User: How can a nanobody grip a surface where greasy side chains, which prefer burial, lie among charged ones, which need water or a partner? My target is a DUF2867 domain-containing protein from Rhodoblastus.

Target: MGRLQGNRAVCVAPPAACGAALPGHDFADCYEIAVAPDLDAPEAVRRIFANPPRWAAMLMDLRDALVGPFGLKPAPSTGFPVISERPDEVVLGFDDTHLDFRIVARVAGGRATLTTLVRRHNIWGRLYLAAVTPFHRRIARAFAERMA

Starting nanobody: QVQLQESGGGLVAAGGSLRLSCAASGNTRFINDMGWYRQAPGKERELVASIRSGGNTYYADSVKGRFTISRDNAKNTVYLAMASLKPEDTAVYYCAAAVGLRIRSGPLRASEYDYWGQGTQVTVSS

Predicted structure:
């Protein structure tokens, strides 16, 4: 069964356990969605990888084209490496000169969460995050819904 | 760590066919993109074809209609079926794989691939 009609991700408080993925983070948000009770985190993340929404890919390409000339590094050209993997949690992310970034996928009790953590290093990291936050929220919600 | 092993290269007459295989081993769970590049002597490496884990494929214009990329996710293996081969297809063919989440509207750039095979020679005689 694919994604259920009407099953939408909702913005929730990030799980406390996610803070360990990026100590000292200064931004966090989280989207939660109902999932099959037997889903594990690696499979949830694989669903995101397999079929990212085309509009999200176009926005990432546009962002990369716009921010590159100003010295703001987009997500690294290598994407979002997997940092750690457990049946109940996968952490993806990277460190950069302007900001550090983590995506934490957790699954438990028929629910999945996708948490974004950021630690900003300078004014350019702060300006970048402010500019992309509305797009980020749409992308994060869409990715969370892909886990179901 | 991922290792890529190409096979299936060789010498073939123009108009002939070959099938390349690339088996991935090691920590393969999060391989999302796999592809084939080729490099002729004195030329830069160029994309031939690529495939995502979800099945989406991309082809260079010079091979479209003649080459087919396919993937067996259970075996972590990507294939390149090459038909109607031409002498200009002569090159070393490299398998490449990218691990982790890659969000692109088109094929990945070569710099986005994390792992590369040793290459296999394909020679098409006239």
């Amino acid at each position: 069964m694919g994604r259920l009609q009407g099953n939408r991700a909702v913005c929730v408080a990030p799980p406390a356990a996610c803070g360990a993925a990026l100590p000292g983070h200064d931004f966090a948000d989280c989207y939660e969605i109902a999932v099959a009770p037997d889903l594990d985190a690696p499979e949830a993340v694989r669903r995101i990888f397999a079929n990212p929404p085309r509009w999200a890919a176009m926005l990432m390409d546009l962002r990369d084209a716009l921010v590159g000339p100003f010295g703001l590094k987009p997500a690294p050209s290598t994407g979002f490496p997997v940092i750690s993997e457990r049946p109940d949690e996968v952490v993806l992310g990277f460190d950069d000169t302007h900001l550090d970034f983590r995506i934490v996928a957790r699954v438990a009790g028929g629910r999945a969460t996708l948490t974004t953590l950021v630690r900003r290093h300078n004014i350019w990291g702060r300006l970048y995050l402010a500019a992309v936050t509305p797009f980020h929220r749409r992308i994060a919600r869409a990715f969370a819904e892909r886990m179901a | 760590q991922v290792q890529l092993q190409e096979s299936g290269g060789g010498l073939v007459a123009a108009g002939g066919s070959l099938r390349l295989s690339c088996a991935a081993s090691g920590n393969t769970r999060f391989i999302n993109d796999m592809g084939w590049y080729r490099q002729a002597p004195g030329k830069e490496r160029e994309l031939v074809a690529s495939i995502r884990s979800g099945g989406n494929t991309y082809y260079a214009d010079s091979v479209k209609g003649r080459f087919t990329i396919s993937r067996d996710n259970a075996k972590n293996t990507v294939y390149l079926a090459m038909a109607s081969l031409k002498p200009e297809d002569t090159a070393v063919y490299y398998c490449a794989a990218a691990v982790g989440l890659r969000i692109r509207s088109g094929p990945l750039r070569a710099s986005e691939y994390d792992y590369w095979g040793q290459g296999t020679q394909v020679t098409v005689s006239s």

Reply: It has to cover nonpolar atoms without stranding polar ones. The structures and binding changes discussed here are all computed, with no measurement to confirm them. Numbering runs sequentially along each chain, without an antibody scheme. Each round mutates the best nanobody so far, the template, and is compared with it.

User: What about serine 53 to arginine in CDR2, with leucine 101 to phenylalanine in CDR3?

Reply: The pair is predicted to impair binding. Ser53 only grazes target Phe49 and Ala50, while Leu101 nestles against target Ile48, Phe49, Phe80 and Phe143. The variant cannot be placed reliably, so its contacts are unknown.

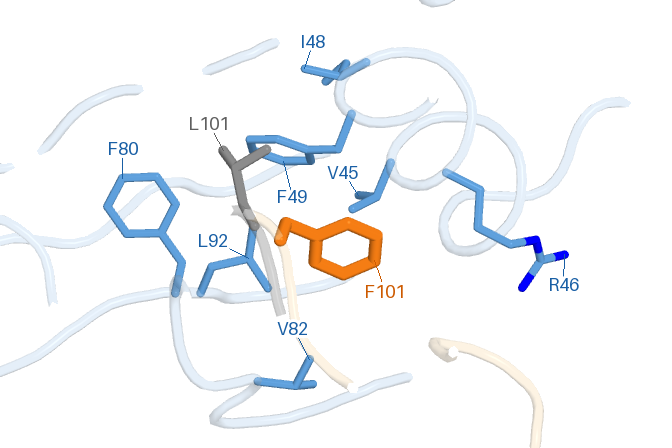
Leucine 101 to phenylalanine near target Phe49 and Phe80, with the old side chain gray, the new orange and the target blue. Only one of the repeated predictions is pictured each time, with dashes for its possible hydrogen bonds; the description keeps to bonds found in a majority of the models.

User: And leucine 101 to phenylalanine with isoleucine 103 to asparagine?

Reply: This is computed to be unfavorable, again with an uncertain pose. Ile103 covers target Ala57, Met60 and Phe143, where a polar amide may fit poorly.

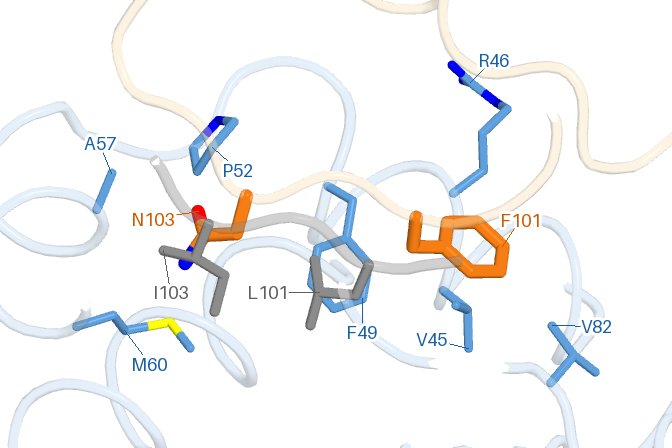
Leucine 101 to phenylalanine and isoleucine 103 to asparagine, near target Phe49 and Met60.

User: In CDR1, arginine 29 to valine and phenylalanine 30 to leucine?

Reply: Binding is predicted to suffer. Arg29 forms salt bridges with target Asp40 and Glu85, and Phe30 lies against a patch including target Pro42, Val82 and Val90. No dependable pose emerges, but valine lacks the charge and leucine offers less surface.

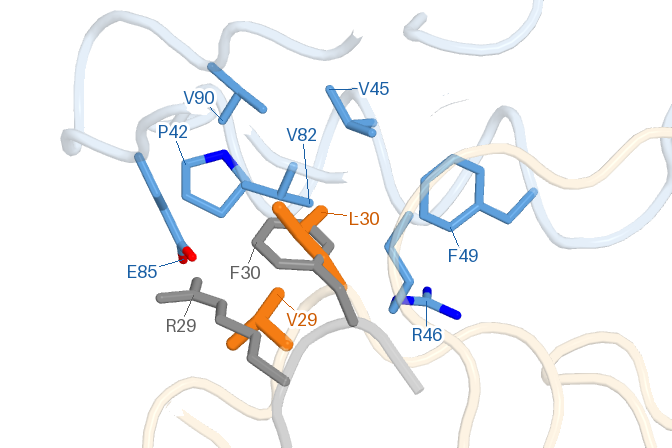
Arginine 29 to valine and phenylalanine 30 to leucine, near target Pro42 and Glu85.

User: Phenylalanine 30 to tryptophan, leucine 101 to isoleucine, arginine 104 to alanine and serine 105 to arginine?

Reply: The set is computed to be unfavorable, and its placement is unclear. It reshapes both nonpolar anchors and removes the side chains that salt-bridge target Asp64 (Arg104) and hydrogen-bond target Asp61 (Ser105). No single cause can be separated.

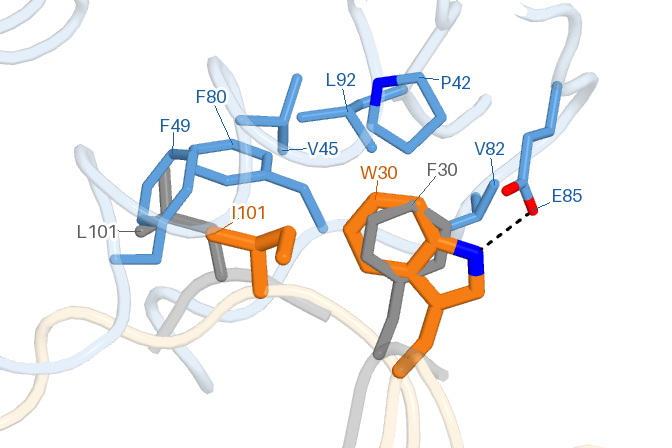
Phenylalanine 30 to tryptophan and leucine 101 to isoleucine, near target Phe49 and Val82.

User: Glycine 54 to valine, arginine 102 to valine and glutamate 112 to arginine?

Reply: Predicted binding is essentially unchanged, so the template stays. Val54 gains contact with target Ala50, Val102 loses arginine's hydrogen bond to the target's Thr78 backbone, and position 112 shifts from target Ser77 to Thr78. Gains and losses may cancel.

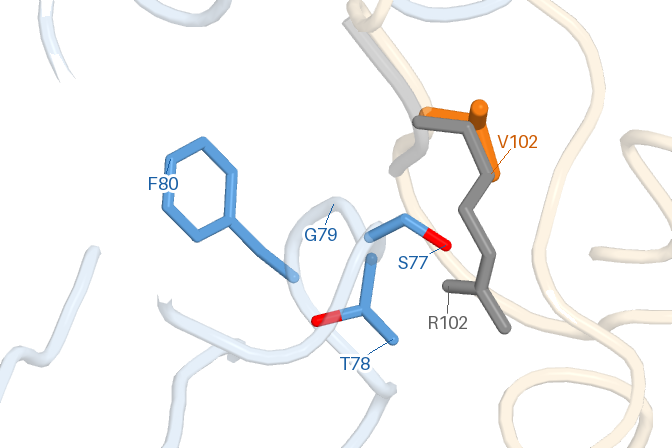
Arginine 102 to valine, beside target Thr78 and Gly79.

User: Leucine 101 to phenylalanine with serine 105 to aspartate?

Reply: Together they are predicted to improve binding, and become the template. Phe101 keeps the backbone hydrogen bond to target Phe80 and the contact with Phe49, but trades target Ile48 and Phe143 for Val45, Val82 and Leu92. The larger ring plausibly fills this hydrophobic pocket better, though earlier pairings show that it guarantees nothing. Asp105 loses serine's hydrogen bonds to target Asp61, perhaps through repulsion.

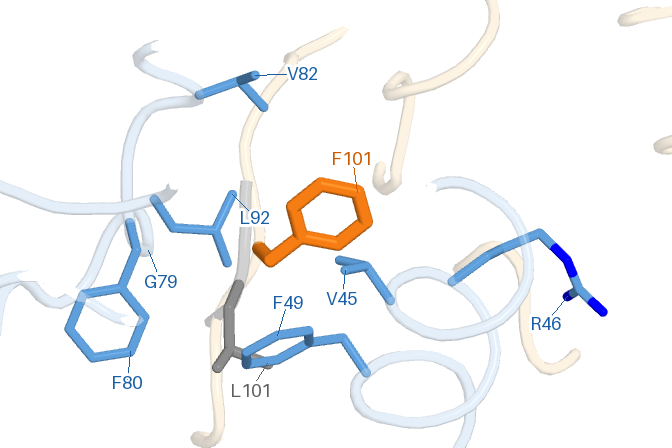
Leucine 101 to phenylalanine, among target Val45, Phe49, Val82 and Leu92.

User: Serine 53 to arginine with arginine 104 to glutamine?

Reply: The computed effect is strongly unfavorable, with no trustworthy pose. Arg104 now pairs with target Asp61 and Asp64, although near the positive target Arg63. Neutral glutamine cannot keep those salt bridges.

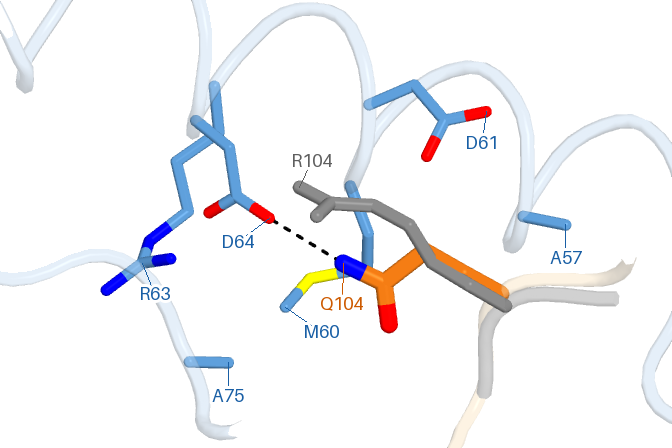
Arginine 104 to glutamine, near target Asp61, Arg63 and Asp64.

User: The same two, plus aspartate 105 to serine?

Reply: This too is predicted to impair binding, but less severely. Asp105 has no stable partner, and serine might ease repulsion from target Asp61, though the pose is too uncertain to tell.

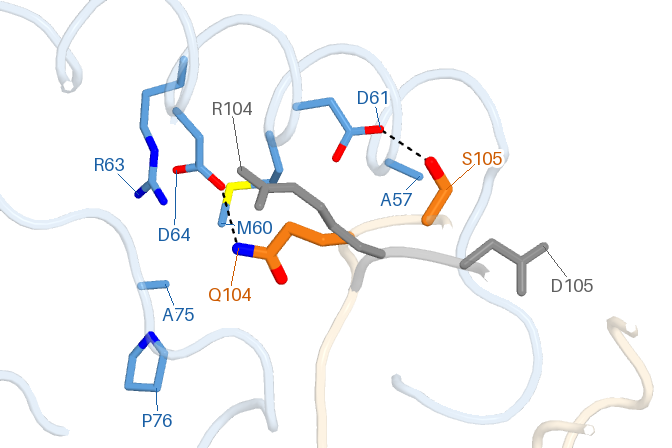
Arginine 104 to glutamine and aspartate 105 to serine, near target Asp61 and Asp64.

User: Asparagine 27 to tyrosine with serine 53 to arginine?

Reply: The result is computed to be unfavorable. Asn27 makes no lasting contact, Ser53 just brushes target Ala50, and the variant's position is unresolved, so contacts offer no explanation.

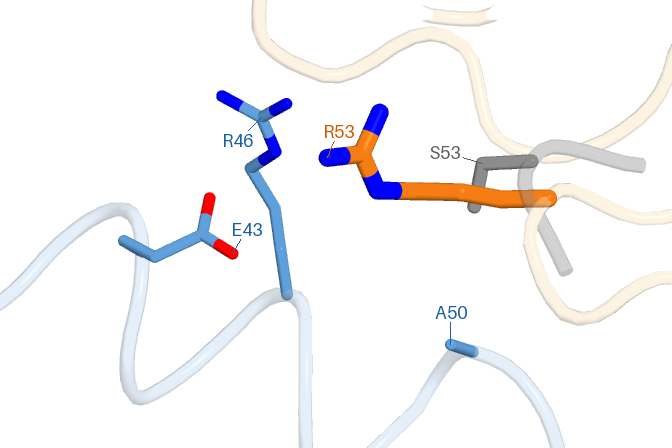
Serine 53 to arginine, near target Arg46 and Ala50.

User: Valine 99 to threonine, glycine 100 to threonine, arginine 104 to glutamine and aspartate 105 to serine?

Reply: This combination is predicted to improve binding and becomes the template. Thr99 remains peripheral, while Thr100 rests on target Gly79 and Phe80, which glycine hardly reached. Gln104 replaces the salt bridges with a hydrogen bond to target Asp64 and contact with Met60 and Thr78. Ser105 regains its hydrogen bonds to target Asp61. Neutral donors may suit this mixed-charge patch, but the same pair appears in a losing variant, so credit belongs to the set.

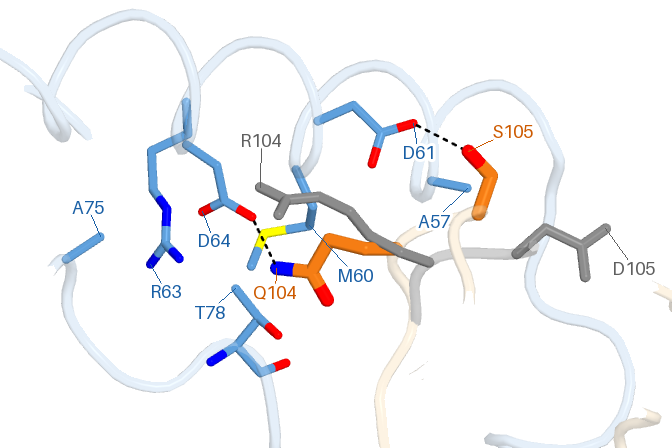
Arginine 104 to glutamine and aspartate 105 to serine, near target Met60, Asp61 and Asp64.

User: Arginine 29 to glycine, phenylalanine 30 to proline and arginine 102 to asparagine?

Reply: A large loss of binding is predicted, without a credible pose. Gone are Arg29's salt bridge to target Asp40, Phe30's ring and Arg102's long side chain against target Thr78. Glycine and proline may also distort CDR1.

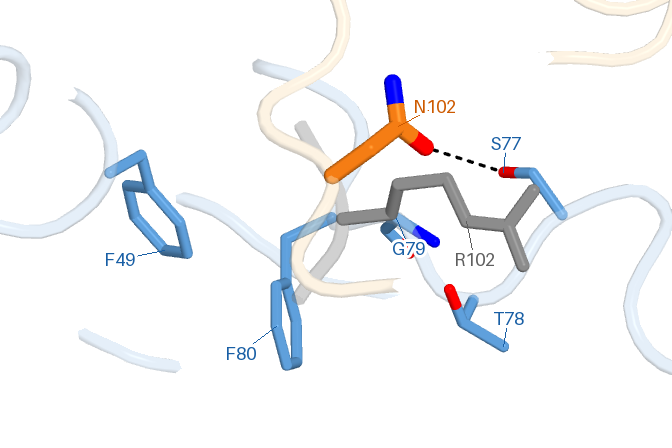
Arginine 102 to asparagine, beside target Thr78 and Gly79.

User: Arginine 52 to threonine, asparagine 56 to tyrosine and threonine 99 to aspartate?

Reply: These are computed to be highly unfavorable, leaving the placement uncertain. The original residues only skim the target, around Ala50, Asn51 and Phe80, so lost contacts hardly explain it. A charge at 99 beside nonpolar residues might contribute.

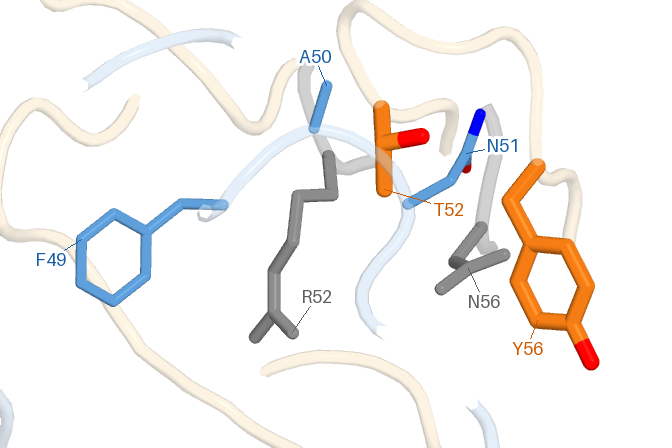
Arginine 52 to threonine and asparagine 56 to tyrosine, near target Ala50 and Asn51.

User: Phenylalanine 30 to glycine and phenylalanine 101 to serine?

Reply: The pair is predicted to impair binding severely. No reliable pose remains, probably because removing both rings uncovers the nonpolar surface around target Val82.

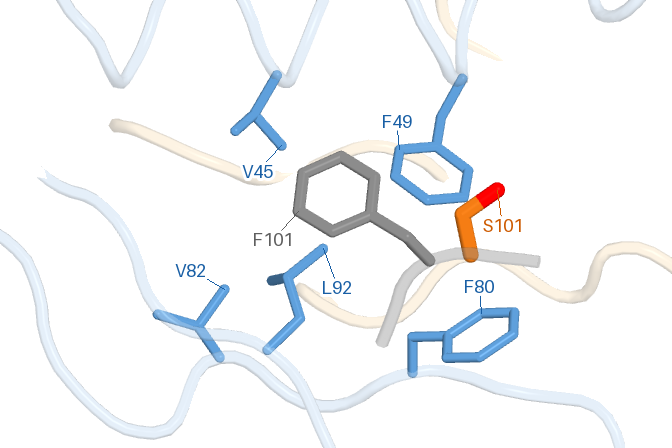
Phenylalanine 101 to serine, overlaid on the template's pose near target Phe49 and Val82.

User: Serine 53 to arginine, glycine 106 to leucine and serine 111 to glutamate?

Reply: The trio is computed to be strongly favorable and becomes the template. Arg53 lies against target Ala50 and Arg46, despite the like charge. Binder Asn32 gains a hydrogen bond to the target's Phe49 backbone, and binder Arg29 switches its salt bridge from target Asp40 to Glu85. Leu106 and Glu111, like their predecessors, make no steady contact but might shape CDR3. Since Arg53 also appears in losing variants, its value probably depends on context.

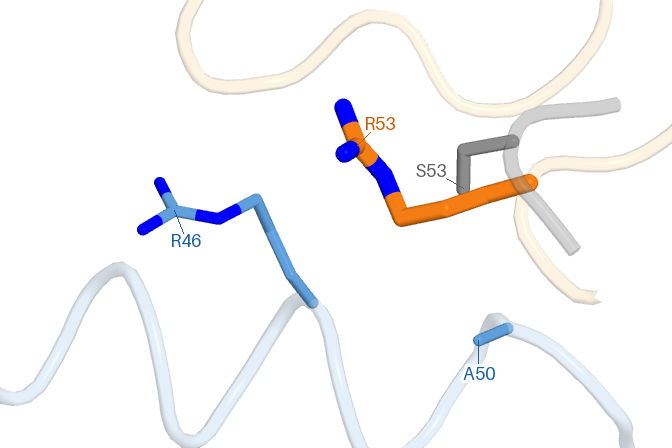
Serine 53 to arginine, beside target Arg46 and Ala50.

User: Phenylalanine 30 to glutamate, arginine 52 to tyrosine, threonine 100 to proline and serine 105 to glutamine?

Reply: Predicted binding falls sharply, and the pose is doubtful. Glu30 would bring negative charge to a greasy patch beside target Glu85. The others alter residues touching target Ala50, Phe80 and Asp61, so blame cannot be assigned.

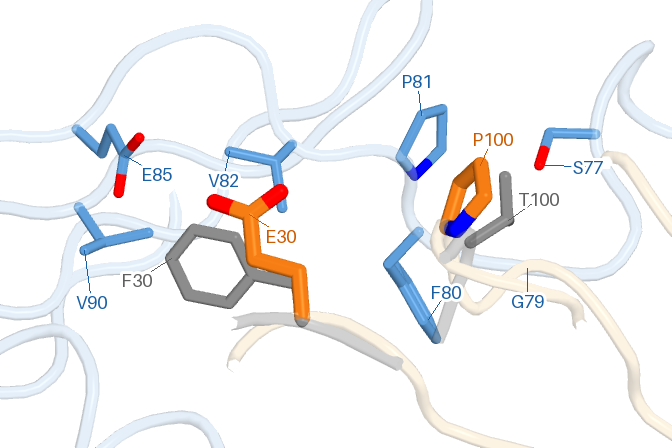
Phenylalanine 30 to glutamate and threonine 100 to proline, overlaid on the template's pose near target Phe80 and Glu85.

User: Arginine 29 to glutamine, arginine 53 to valine and phenylalanine 101 to tryptophan?

Reply: This is computed to be very unfavorable, with no settled placement. Gln29 cannot salt-bridge target Glu85, Val53 may fall short of target Arg46, and tryptophan may overfill the pocket.

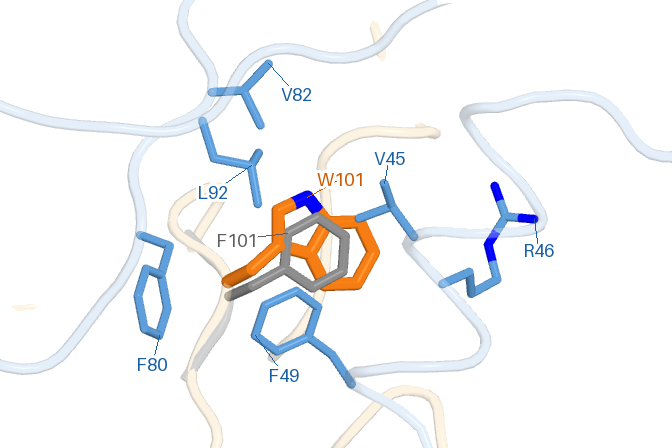
Phenylalanine 101 to tryptophan, among target Val45, Phe49 and Leu92.

User: Asparagine 27 to tyrosine, arginine 52 to phenylalanine, glycine 54 to tryptophan and phenylalanine 101 to aspartate?

Reply: They are predicted to impair binding greatly, and the pose is unreliable. Burying aspartate in the hydrophobic pocket would be costly, and tryptophan might disturb Gly54's backbone hydrogen bond to target Ala50.

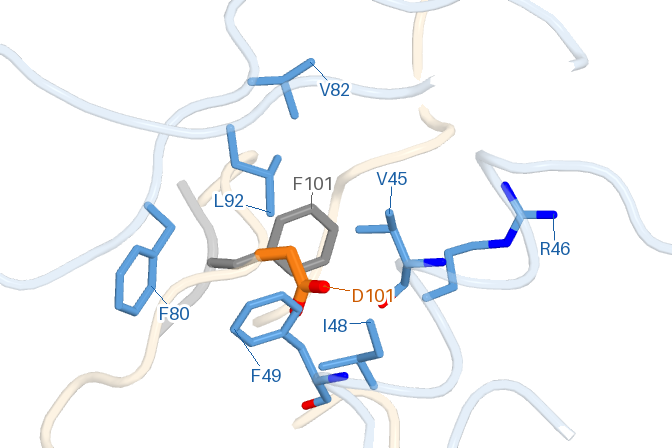
Phenylalanine 101 to aspartate, overlaid on the template's pose near target Phe49 and Leu92.

User: Which design is best overall?

Reply: The one carrying Arg53, Thr99, Thr100, Phe101, Gln104, Leu106 and Glu111, with Ser105 restored. It is predicted to bind far better than the start, with a confidently modelled interface.

Final nanobody: QVQLQESGGGLVAAGGSLRLSCAASGNTRFINDMGWYRQAPGKERELVASIRRGGNTYYADSVKGRFTISRDNAKNTVYLAMASLKPEDTAVYYCAAATTFRIQSLPLRAEEYDYWGQGTQVTVSS

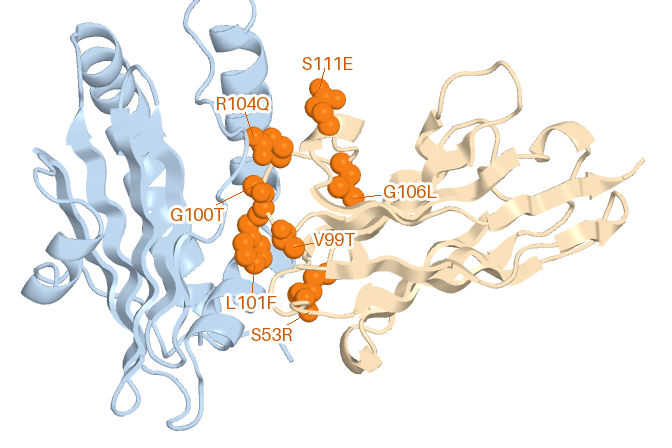
The final complex, target pale blue and binder pale orange, with side chains that differ from the start as orange spheres.

User: So what does this target want from a binder?

Reply: The predictions favor a hydrophobic core: Phe30 on target Pro42, Val82 and Val90, Phe101 among target Val45, Phe49, Val82 and Leu92, and Ile103 on target Met60 and Phe143.

Around it, they favor a positive Arg29 facing target Glu85, neutral donors Gln104 and Ser105 facing target Asp64 and Asp61, Thr100 along the target's Phe80 loop, and Arg53's long side chain over target Arg46 and Ala50. Backbone hydrogen bonds run from binder Phe101 to target Phe80 and from binder Gly54 to target Ala50.

They disfavor small, polar or charged replacements in the core, and tryptophan at 30 or 101. Because every mutation comes with others, these preferences are inferences about combinations.